# Designing a minibinder for a Dabb family protein from Citrobacter freundii

Target sequence: MIRHIVFLSLRKEISKRSVECLMRYFEYVANNVEGCMGFEWGENICNEDVRAGYTHCVVISFRSLIAKETYLILDEHQKLSARLRMAASDIAVADIDVSNVI

Starting binder sequence: QNYFARLLKVIERYPDLVREAAREEGNAENLPRMVKELFDDNRGESSGSSGSLLEIARFLVKVAIKVLKRVGDEEGVREMEEFLEKIENADRF

Co-folded model of the target and the binder:
């Protein structure tokens, strides 16, 4: 199982309602992939000195790397990524392989 | 998902042409590893992936396009060219 982890530095101007709408769209896009096993997001609650400026985190669980790569090439993902670039001043990604897949 | 399934079918159907086309692309030494990684992931047997499967797909799609052109599969060429375009334009988040 792959955890696709996205850290976002959302711009201060983005309302809480707009963040929620963005995250619903994010989830919608992830769920267009058959191998999507889960979608989670939240606000970063760490002390500011260890956040590195990231305000929010998204975690998408994929059955396989093929499922994750299929997500990345969706037409809807292209629309999502454009919205993320407008909403975020910085984006960081980690992909991890968790040993309890199956 | 149709794109990866189509790619796998080309590799399975034309193994000799795939090897020949990989030599022409200039990365044939990595072909056995890349093919193994793609098929293992498809079967759910991959562990500790060494990198982005999208980069492996980029190379293998280019190889598949050469093969499909050689055998005259015009529909397959169009599908794999579309796949390559999506790979080239994908953001990683």
């Amino acid at each position: 199982m792959i955890r696709h982890i996205v850290f976002l530095s959302l711009r201060k101007e983005i309302s809480k309602r707009s963040v929620e709408c963005l995250m619903r769209y994010f989830e919608y896009v992830a769920n267009n992939v058959e191998g999507c096993m889960g979608f989670e997001w939240g606000e970063n609650i760490c002390n500011e000195d260890v956040r590195a400026g990231y305000t929010h985190c998204v975690v998408i669980s994929f059955r396989s790397l093929i499922a994750k790569e299929t997500y990345l090439i969706l037409d809807e993902h292209q629309k999502l990524s454009a919205r993320l670039r407008m909403a975020a001043s910085d984006i960081a990604v980690a992909d991890i392989d968790v040993s309890n897949v199956i | 998902q149709n794109y990866f399934a189509r790619l796998l079918k080309v590799i399975e159907r034309y193994p000799d042409l795939v090897r020949e086309a990989a030599r022409e692309e200039g990365n044939a030494e990595n072909l056995p590893r890349m093919v193994k990684e793609l098929f293992d992931d498809n079967r759910g047997e991959s562990s500790g992936s060494s990198g982005s499967l999208l980069e492996i797909a980029r190379f293998l799609v280019k190889v598949a396009i050469k093969v499909l052109k050689r055998v005259g599969d015009e529909e397959g060429v169009r599908e794999m060219e579309e796949f390559l375009e999506k790979i080239e334009n994908a953001d990683r988040f």

All structures and binding effects described here are computed predictions, not measurements.

## The binder's C-terminal tail

The variant R92K is predicted to bind far worse than the starting design. The binder's R92 only grazes target H4, L72 and V93, yet with lysine the complex cannot be modelled with confidence. The charge is unchanged, and such faint contacts do not explain the size of the drop. The starting sequence remains the working design.

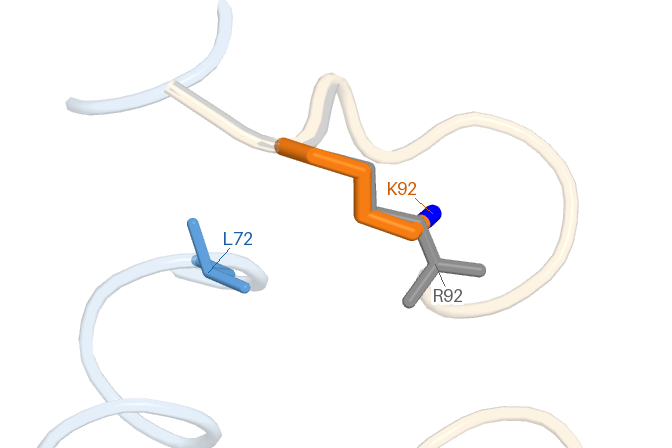
R92K beside target L72, with the old side chain in gray, the new one in orange and target residues in blue. The close-ups each come from a single predicted structure, whose polar contacts are dashed; the discussion ignores those that don't recur across predictions.

F93I ranks worse and is set aside. The binder's terminal F93 rests against target S81, L84, R85 and I91, with a backbone hydrogen bond to Y71. Isoleucine adds a backbone bond to target H4 and reaches V6, but loses L84. Elsewhere, binder D41 loses its hydrogen bonds to the target backbone at L65 and I66. A side chain branched so close to the backbone may fit this hydrophobic site differently enough to shift the binder.

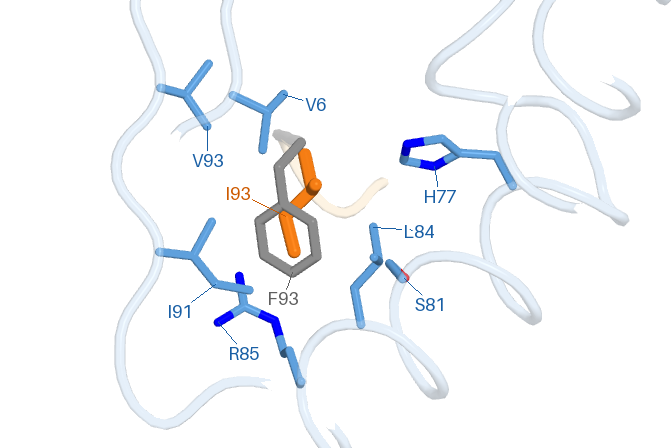
F93I among target V6, S81, L84, R85 and I91.

## The target helix from L65 to I73

L54F comes out ahead in the prediction and becomes the working design. Near the start of binder helix 4, L54 touches target E69 and makes a backbone hydrogen bond to it. Phenylalanine keeps both interactions and extends to target L72 and I73, while binder Y3 also settles against I73. The larger ring probably helps by covering hydrophobic surface that leucine leaves exposed.

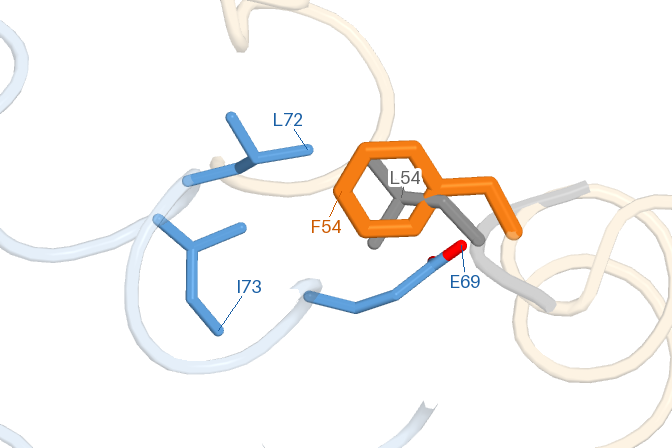
L54F with target E69, L72 and I73.

For F4M/F54V/K86R, the predicted effect is strongly negative, and the variant is dropped. No reliable binding arrangement emerges. In the working design, binder F4 lies against target I66 and E69, F54 covers the neighboring helix surface, and K86 touches I73 while forming a salt bridge with D75. Removing the aromatic rings is a plausible cause, but the changes cannot be separated.

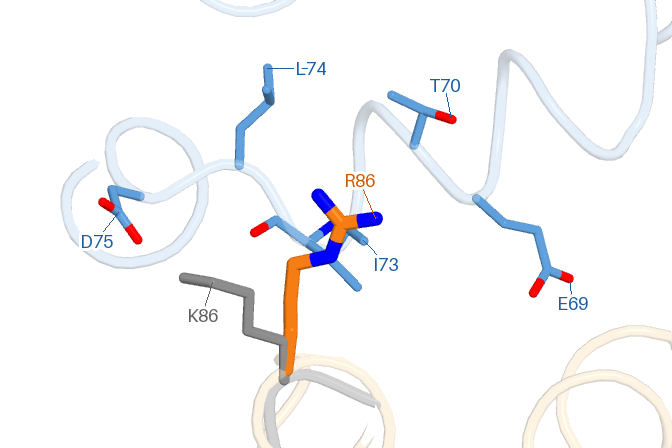
K86R near target I73, L74 and D75, with the variant overlaid on the earlier design's pose.

## Helix and tail contacts around L72

L53M/R92Y/F93L is expected to enhance affinity, and all three changes carry forward. Binder M53 stays against target L65 and hydrogen-bonds through its backbone to E69, though its packing is less extensive than leucine's. Y92 replaces arginine's glancing contacts with packing against target L72, V93 and D95, plus hydrogen bonds to K68 and D95. Binder L93 retains phenylalanine's contacts, including the one with target L84 that isoleucine loses, and adds a backbone bond to H4. Binder Y3 leaves target I73. A better-seated tail is a reasonable explanation, although no single change can take the credit.

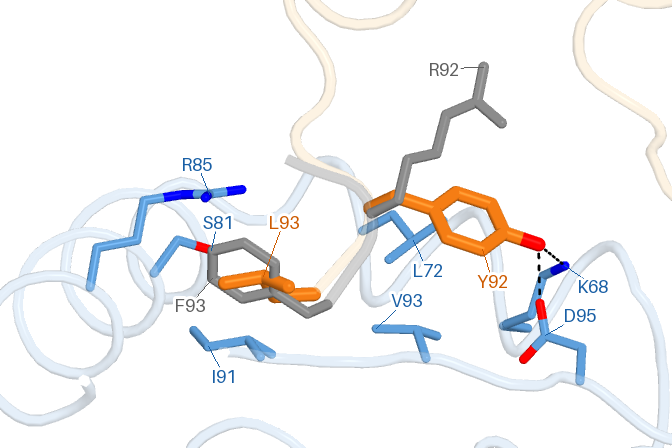
F93L and R92Y with target K68, L72, S81, R85, I91, V93 and D95.

## Binder helix 3 and the helix 4 anchor

N42Y is predicted to bind worse, so asparagine stays. Either residue at this position in binder helix 3 touches target I66, and the variant also restores the contact between binder Y3 and target I73. The extra bulk finds no new partner, but the contacts do not account for the decline.

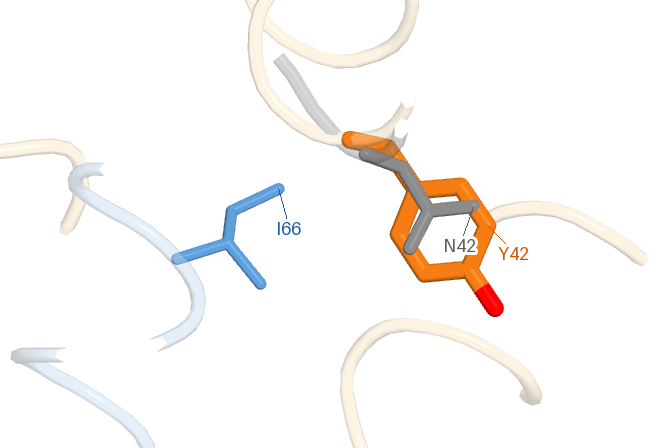
N42Y next to target I66.

D41Y/F54M/N89H falls far behind in the prediction and is discarded. The model cannot place this binder confidently. Binder D41 normally nestles against target S64, L65 and I66 and hydrogen-bonds to the backbone of the latter two. Aspartate suits such a helix start, where backbone NH groups lack partners, and tyrosine is unlikely to reproduce that geometry. The variant also removes the F54 ring, so either loss could matter. Binder N89 has no consistent target contact to lose.

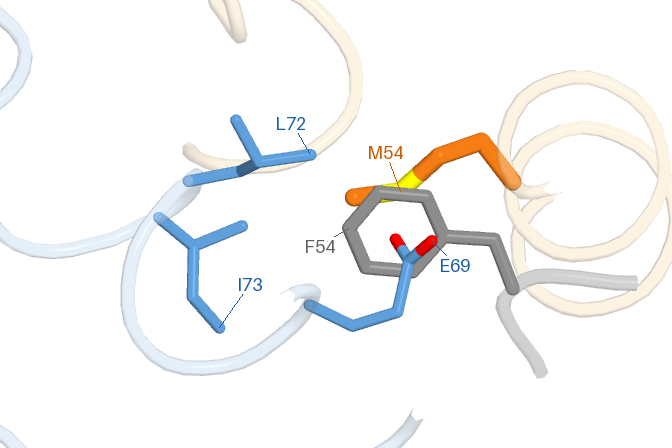
F54M with target E69, L72 and I73.

## The R85 edge and the binder's framework

D91Y is expected to reduce affinity and is not kept. The binder's D91 touches target S81 and forms a salt bridge with R85. Tyrosine lies against both but cannot pair with the charge, and binder L93 also loses contact with R85. Binder Y3 regains target I73, which apparently does not compensate. This edge seems to favor an acid over an aromatic ring.

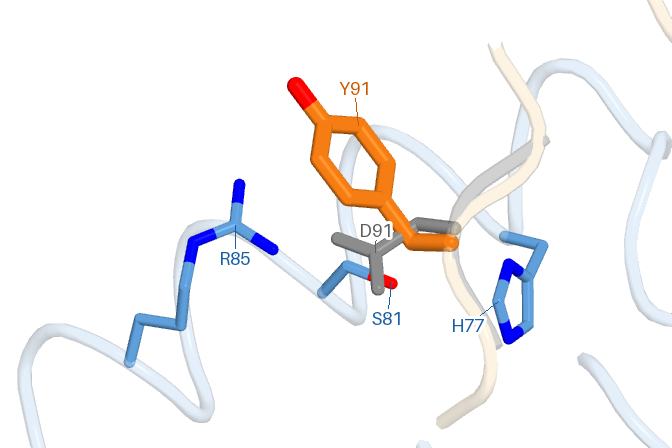
D91Y with target H77, S81 and R85.

L31F/E55P/E85D ranks better and becomes the working design. These positions lie in binder helices 3, 4 and 5, and none touches the target consistently before or after. The only contact difference is that binder F54 loses target L72, so the contacts do not explain the gain. An effect on the binder's own shape is possible; proline, for example, can suit the first turn of a helix.

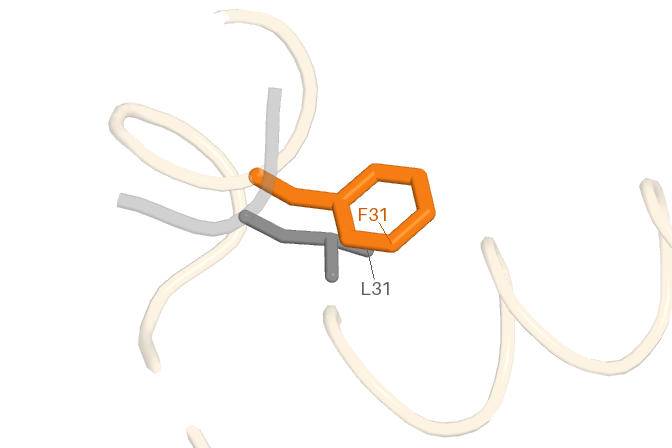
L31F in the binder, with no target residue close enough to be drawn.

K86G/D91E/Y92Q is predicted to bind much worse, leaving the working design unchanged. Its placement on the target is unreliable. Glycine removes the side chain that pairs with target D75 and touches I73, and may weaken binder helix 5. Glutamine removes the ring that lies on target L72, while glutamate at least preserves the charge facing R85. The cost cannot be assigned to one change.

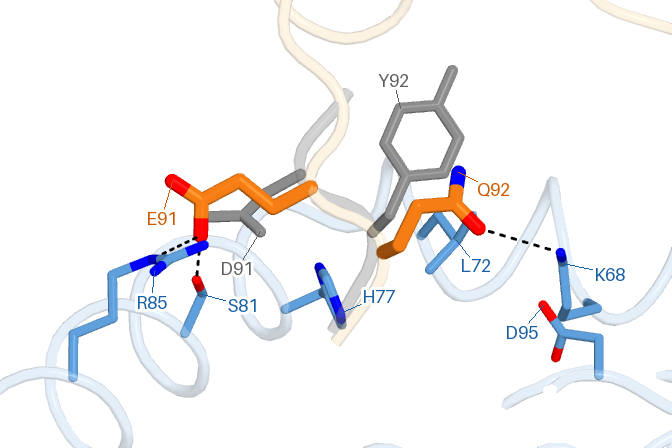
D91E and Y92Q near target K68, L72, S81, R85 and D95.

N2T/S52A/D91E comes out about level in the prediction and is not adopted. Binder T2 sits more firmly against target T70 than asparagine does. A52 gives up serine's hydrogen bond to target E69 and only brushes L65 and E69. Binder E91 keeps the salt bridge with target R85 and hydrogen-bonds to S81, while F54 regains L72. Small gains and losses may cancel, but either acid appears workable at position 91.

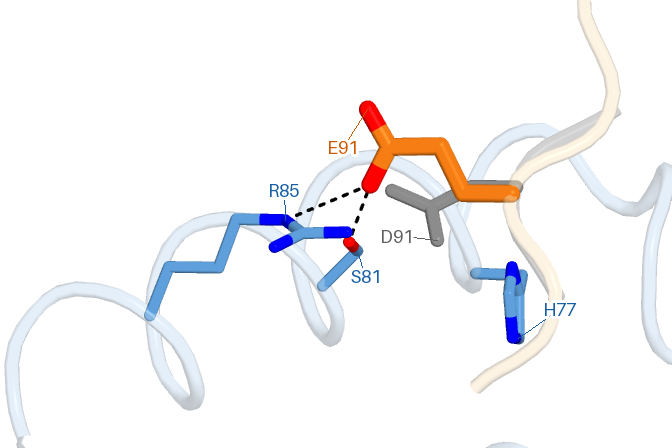
D91E with target H77, S81 and R85.

## The L65–I66 patch and the binder's central loop

The prediction for G44T/M53N/F54Y is sharply negative, and the changes are dropped. In the binder's loop, G44 barely reaches target R63, whereas threonine meets M1 and I2 and hydrogen-bonds to D97. However, binder N53 loses the packing against target L65 and I66 that methionine provides in the working design, and Y54 touches E69 without reaching I73. Binder L38 also leaves target I66, and D41 leaves L65. Despite small gains elsewhere, including binder F39 against target I66, new peripheral contacts seem a poor trade for hydrophobic coverage of the helix.

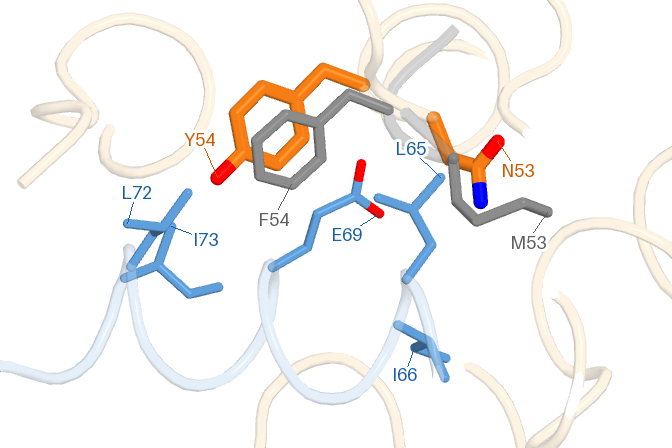
F54Y and M53N with target L65, I66, E69, L72 and I73.

S46P ranks about the same, and serine is retained. Neither residue makes a steady target contact from this binder loop, which appears to tolerate proline's rigidity without benefiting from it.

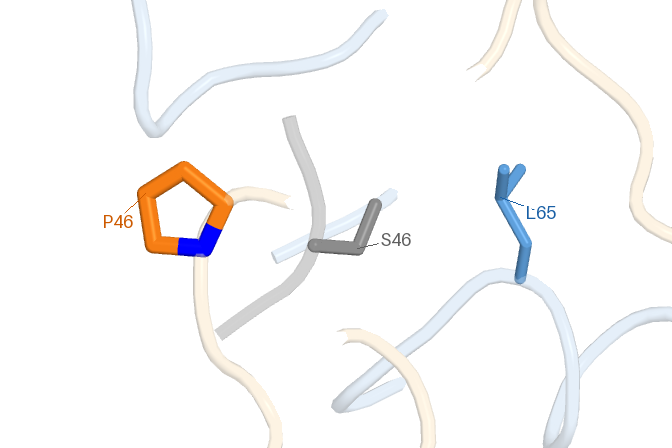
S46P near target L65.

N2R/F4A/S47D is expected to reduce affinity greatly and is set aside. Alanine abolishes the packing of binder F4 against target I66 and E69. The other changes remove the faint contacts of binder N2 with target T70 and of S47 with D97. Again binder L38 leaves target I66 and D41 leaves L65, although F54 and A90 gain L72 and D91 gains a hydrogen bond to S81. Losing the F4 ring is the likeliest cause, but it is not tested alone.

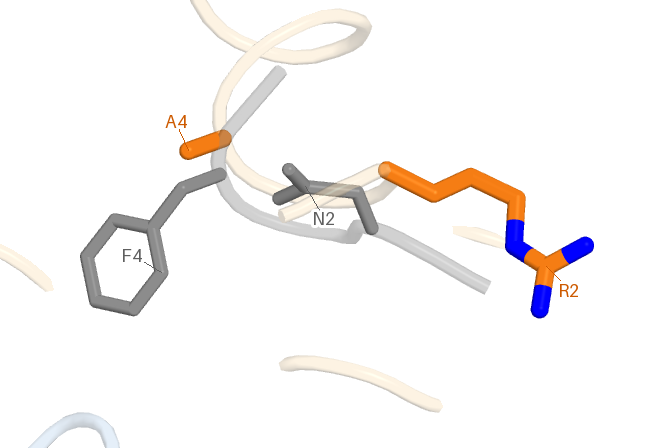
F4A and N2R, with the old binder overlaid on the new pose and no target residue close enough to be drawn.

## The L72–I73 patch and the flanking polar contacts

Y92F leaves predicted binding essentially unchanged, so tyrosine stays. By this point, the only steady partner of binder Y92 is target L72, and phenylalanine rests there too. The hydroxyl therefore appears dispensable.

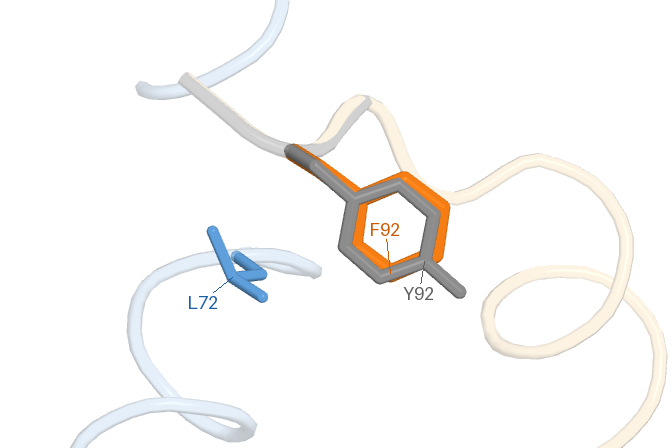
Y92F beside target L72.

D41Y/I87K/D91E ranks far worse and is not carried forward. No dependable model of the complex results. Binder D41 again gives up the carboxylate suited to the target backbone at L65 and I66, and I87, which only skims target I73, becomes charged. Since D91E is tolerated in another combination, suspicion falls on the first two changes. The lysine might disturb the binder's own packing.

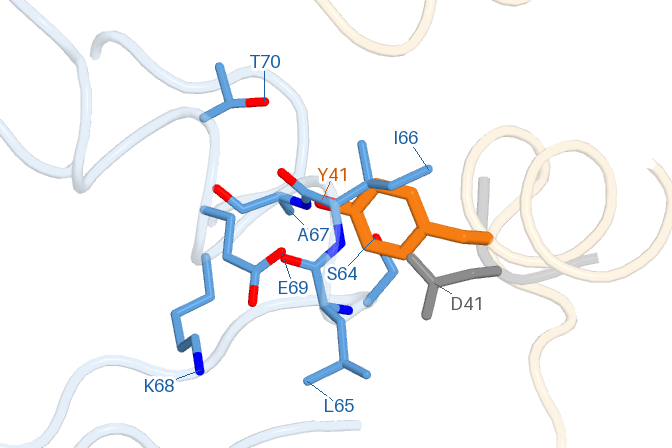
D41Y near target S64, L65 and I66, with the variant overlaid on the earlier design's pose.

Y3W/S46D/D91E lands far behind in the prediction and is discarded. Binder W3 touches target I73 as tyrosine does in the working design, position 46 still has no steady partner, and E91 keeps the salt bridge with R85 while adding a hydrogen bond to S81. The only contact lost is between binder F4 and target E69. Tryptophan may nudge its neighbor aside, but the contacts explain little of so large a drop.

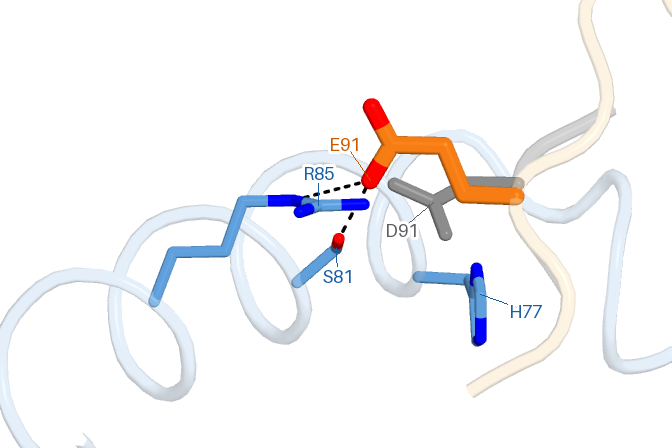
D91E near target H77, S81 and R85.

F83L is predicted to bind worse, and phenylalanine is kept. From binder helix 5, F83 presses against target I73, which leucine scarcely reaches. Other contacts appear: binder F4 meets target T70, F54 meets L72, and the G51 backbone hydrogen-bonds to K68. They do not offset the change, suggesting that the ring's reach to I73 matters.

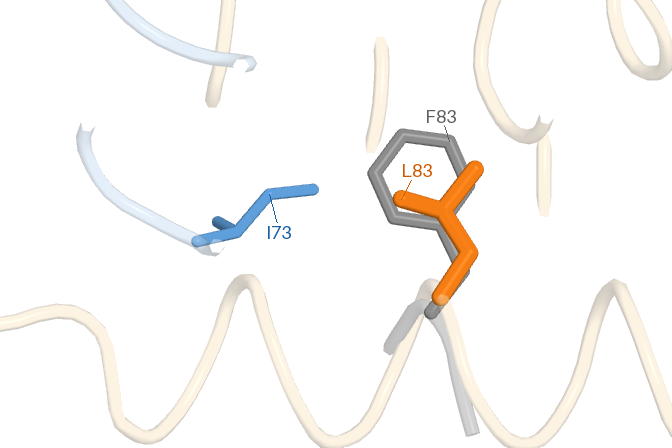
F83L beside target I73.

## The complete interface

The best design carries L31F/L53M/L54F/E55P/E85D/R92Y/F93L. It is predicted to bind far better than the starting design, and its interface is modelled with confidence.

Final binder sequence: QNYFARLLKVIERYPDLVREAAREEGNAENFPRMVKELFDDNRGESSGSSGSMFPIARFLVKVAIKVLKRVGDEEGVREMEEFLDKIENADYL

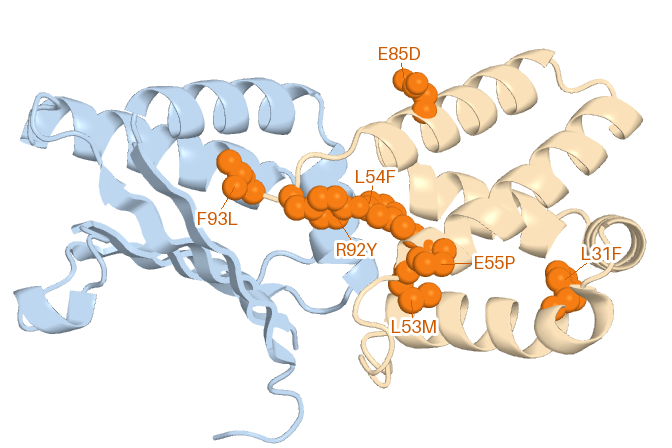
The whole final complex, with the target in pale blue, the binder in pale orange and side chains that differ from the start as orange spheres.

## What the target wants from a binder

The predictions favor broad hydrophobic coverage of the target helix from L65 to I73. Binder F4, L38 and M53 cover the end around I66, while Y3, F54 and F83 gather around I73. Single changes support phenylalanine over leucine at both 54 and 83. Variants that shrink F4 or make position 53 polar rank much worse, though always alongside other changes.

Polar groups appear to hold this surface in register. The predictions favor retaining binder D41 against the target backbone at L65 and I66, the backbone bonds from positions 53 and 54 to target E69, and binder K86 opposite target D75. The evidence for D41 and K86 comes only from combined changes.

In the binder's tail, the predictions favor an acid at 91 for target R85, tyrosine or phenylalanine at 92 for target L72, and leucine at 93 for the site around target L84 and I91. They argue against lysine at 92, isoleucine at 93, and tyrosine at 42 or 91, as well as any new peripheral contact that comes at the expense of the target's L65, I66 or I73.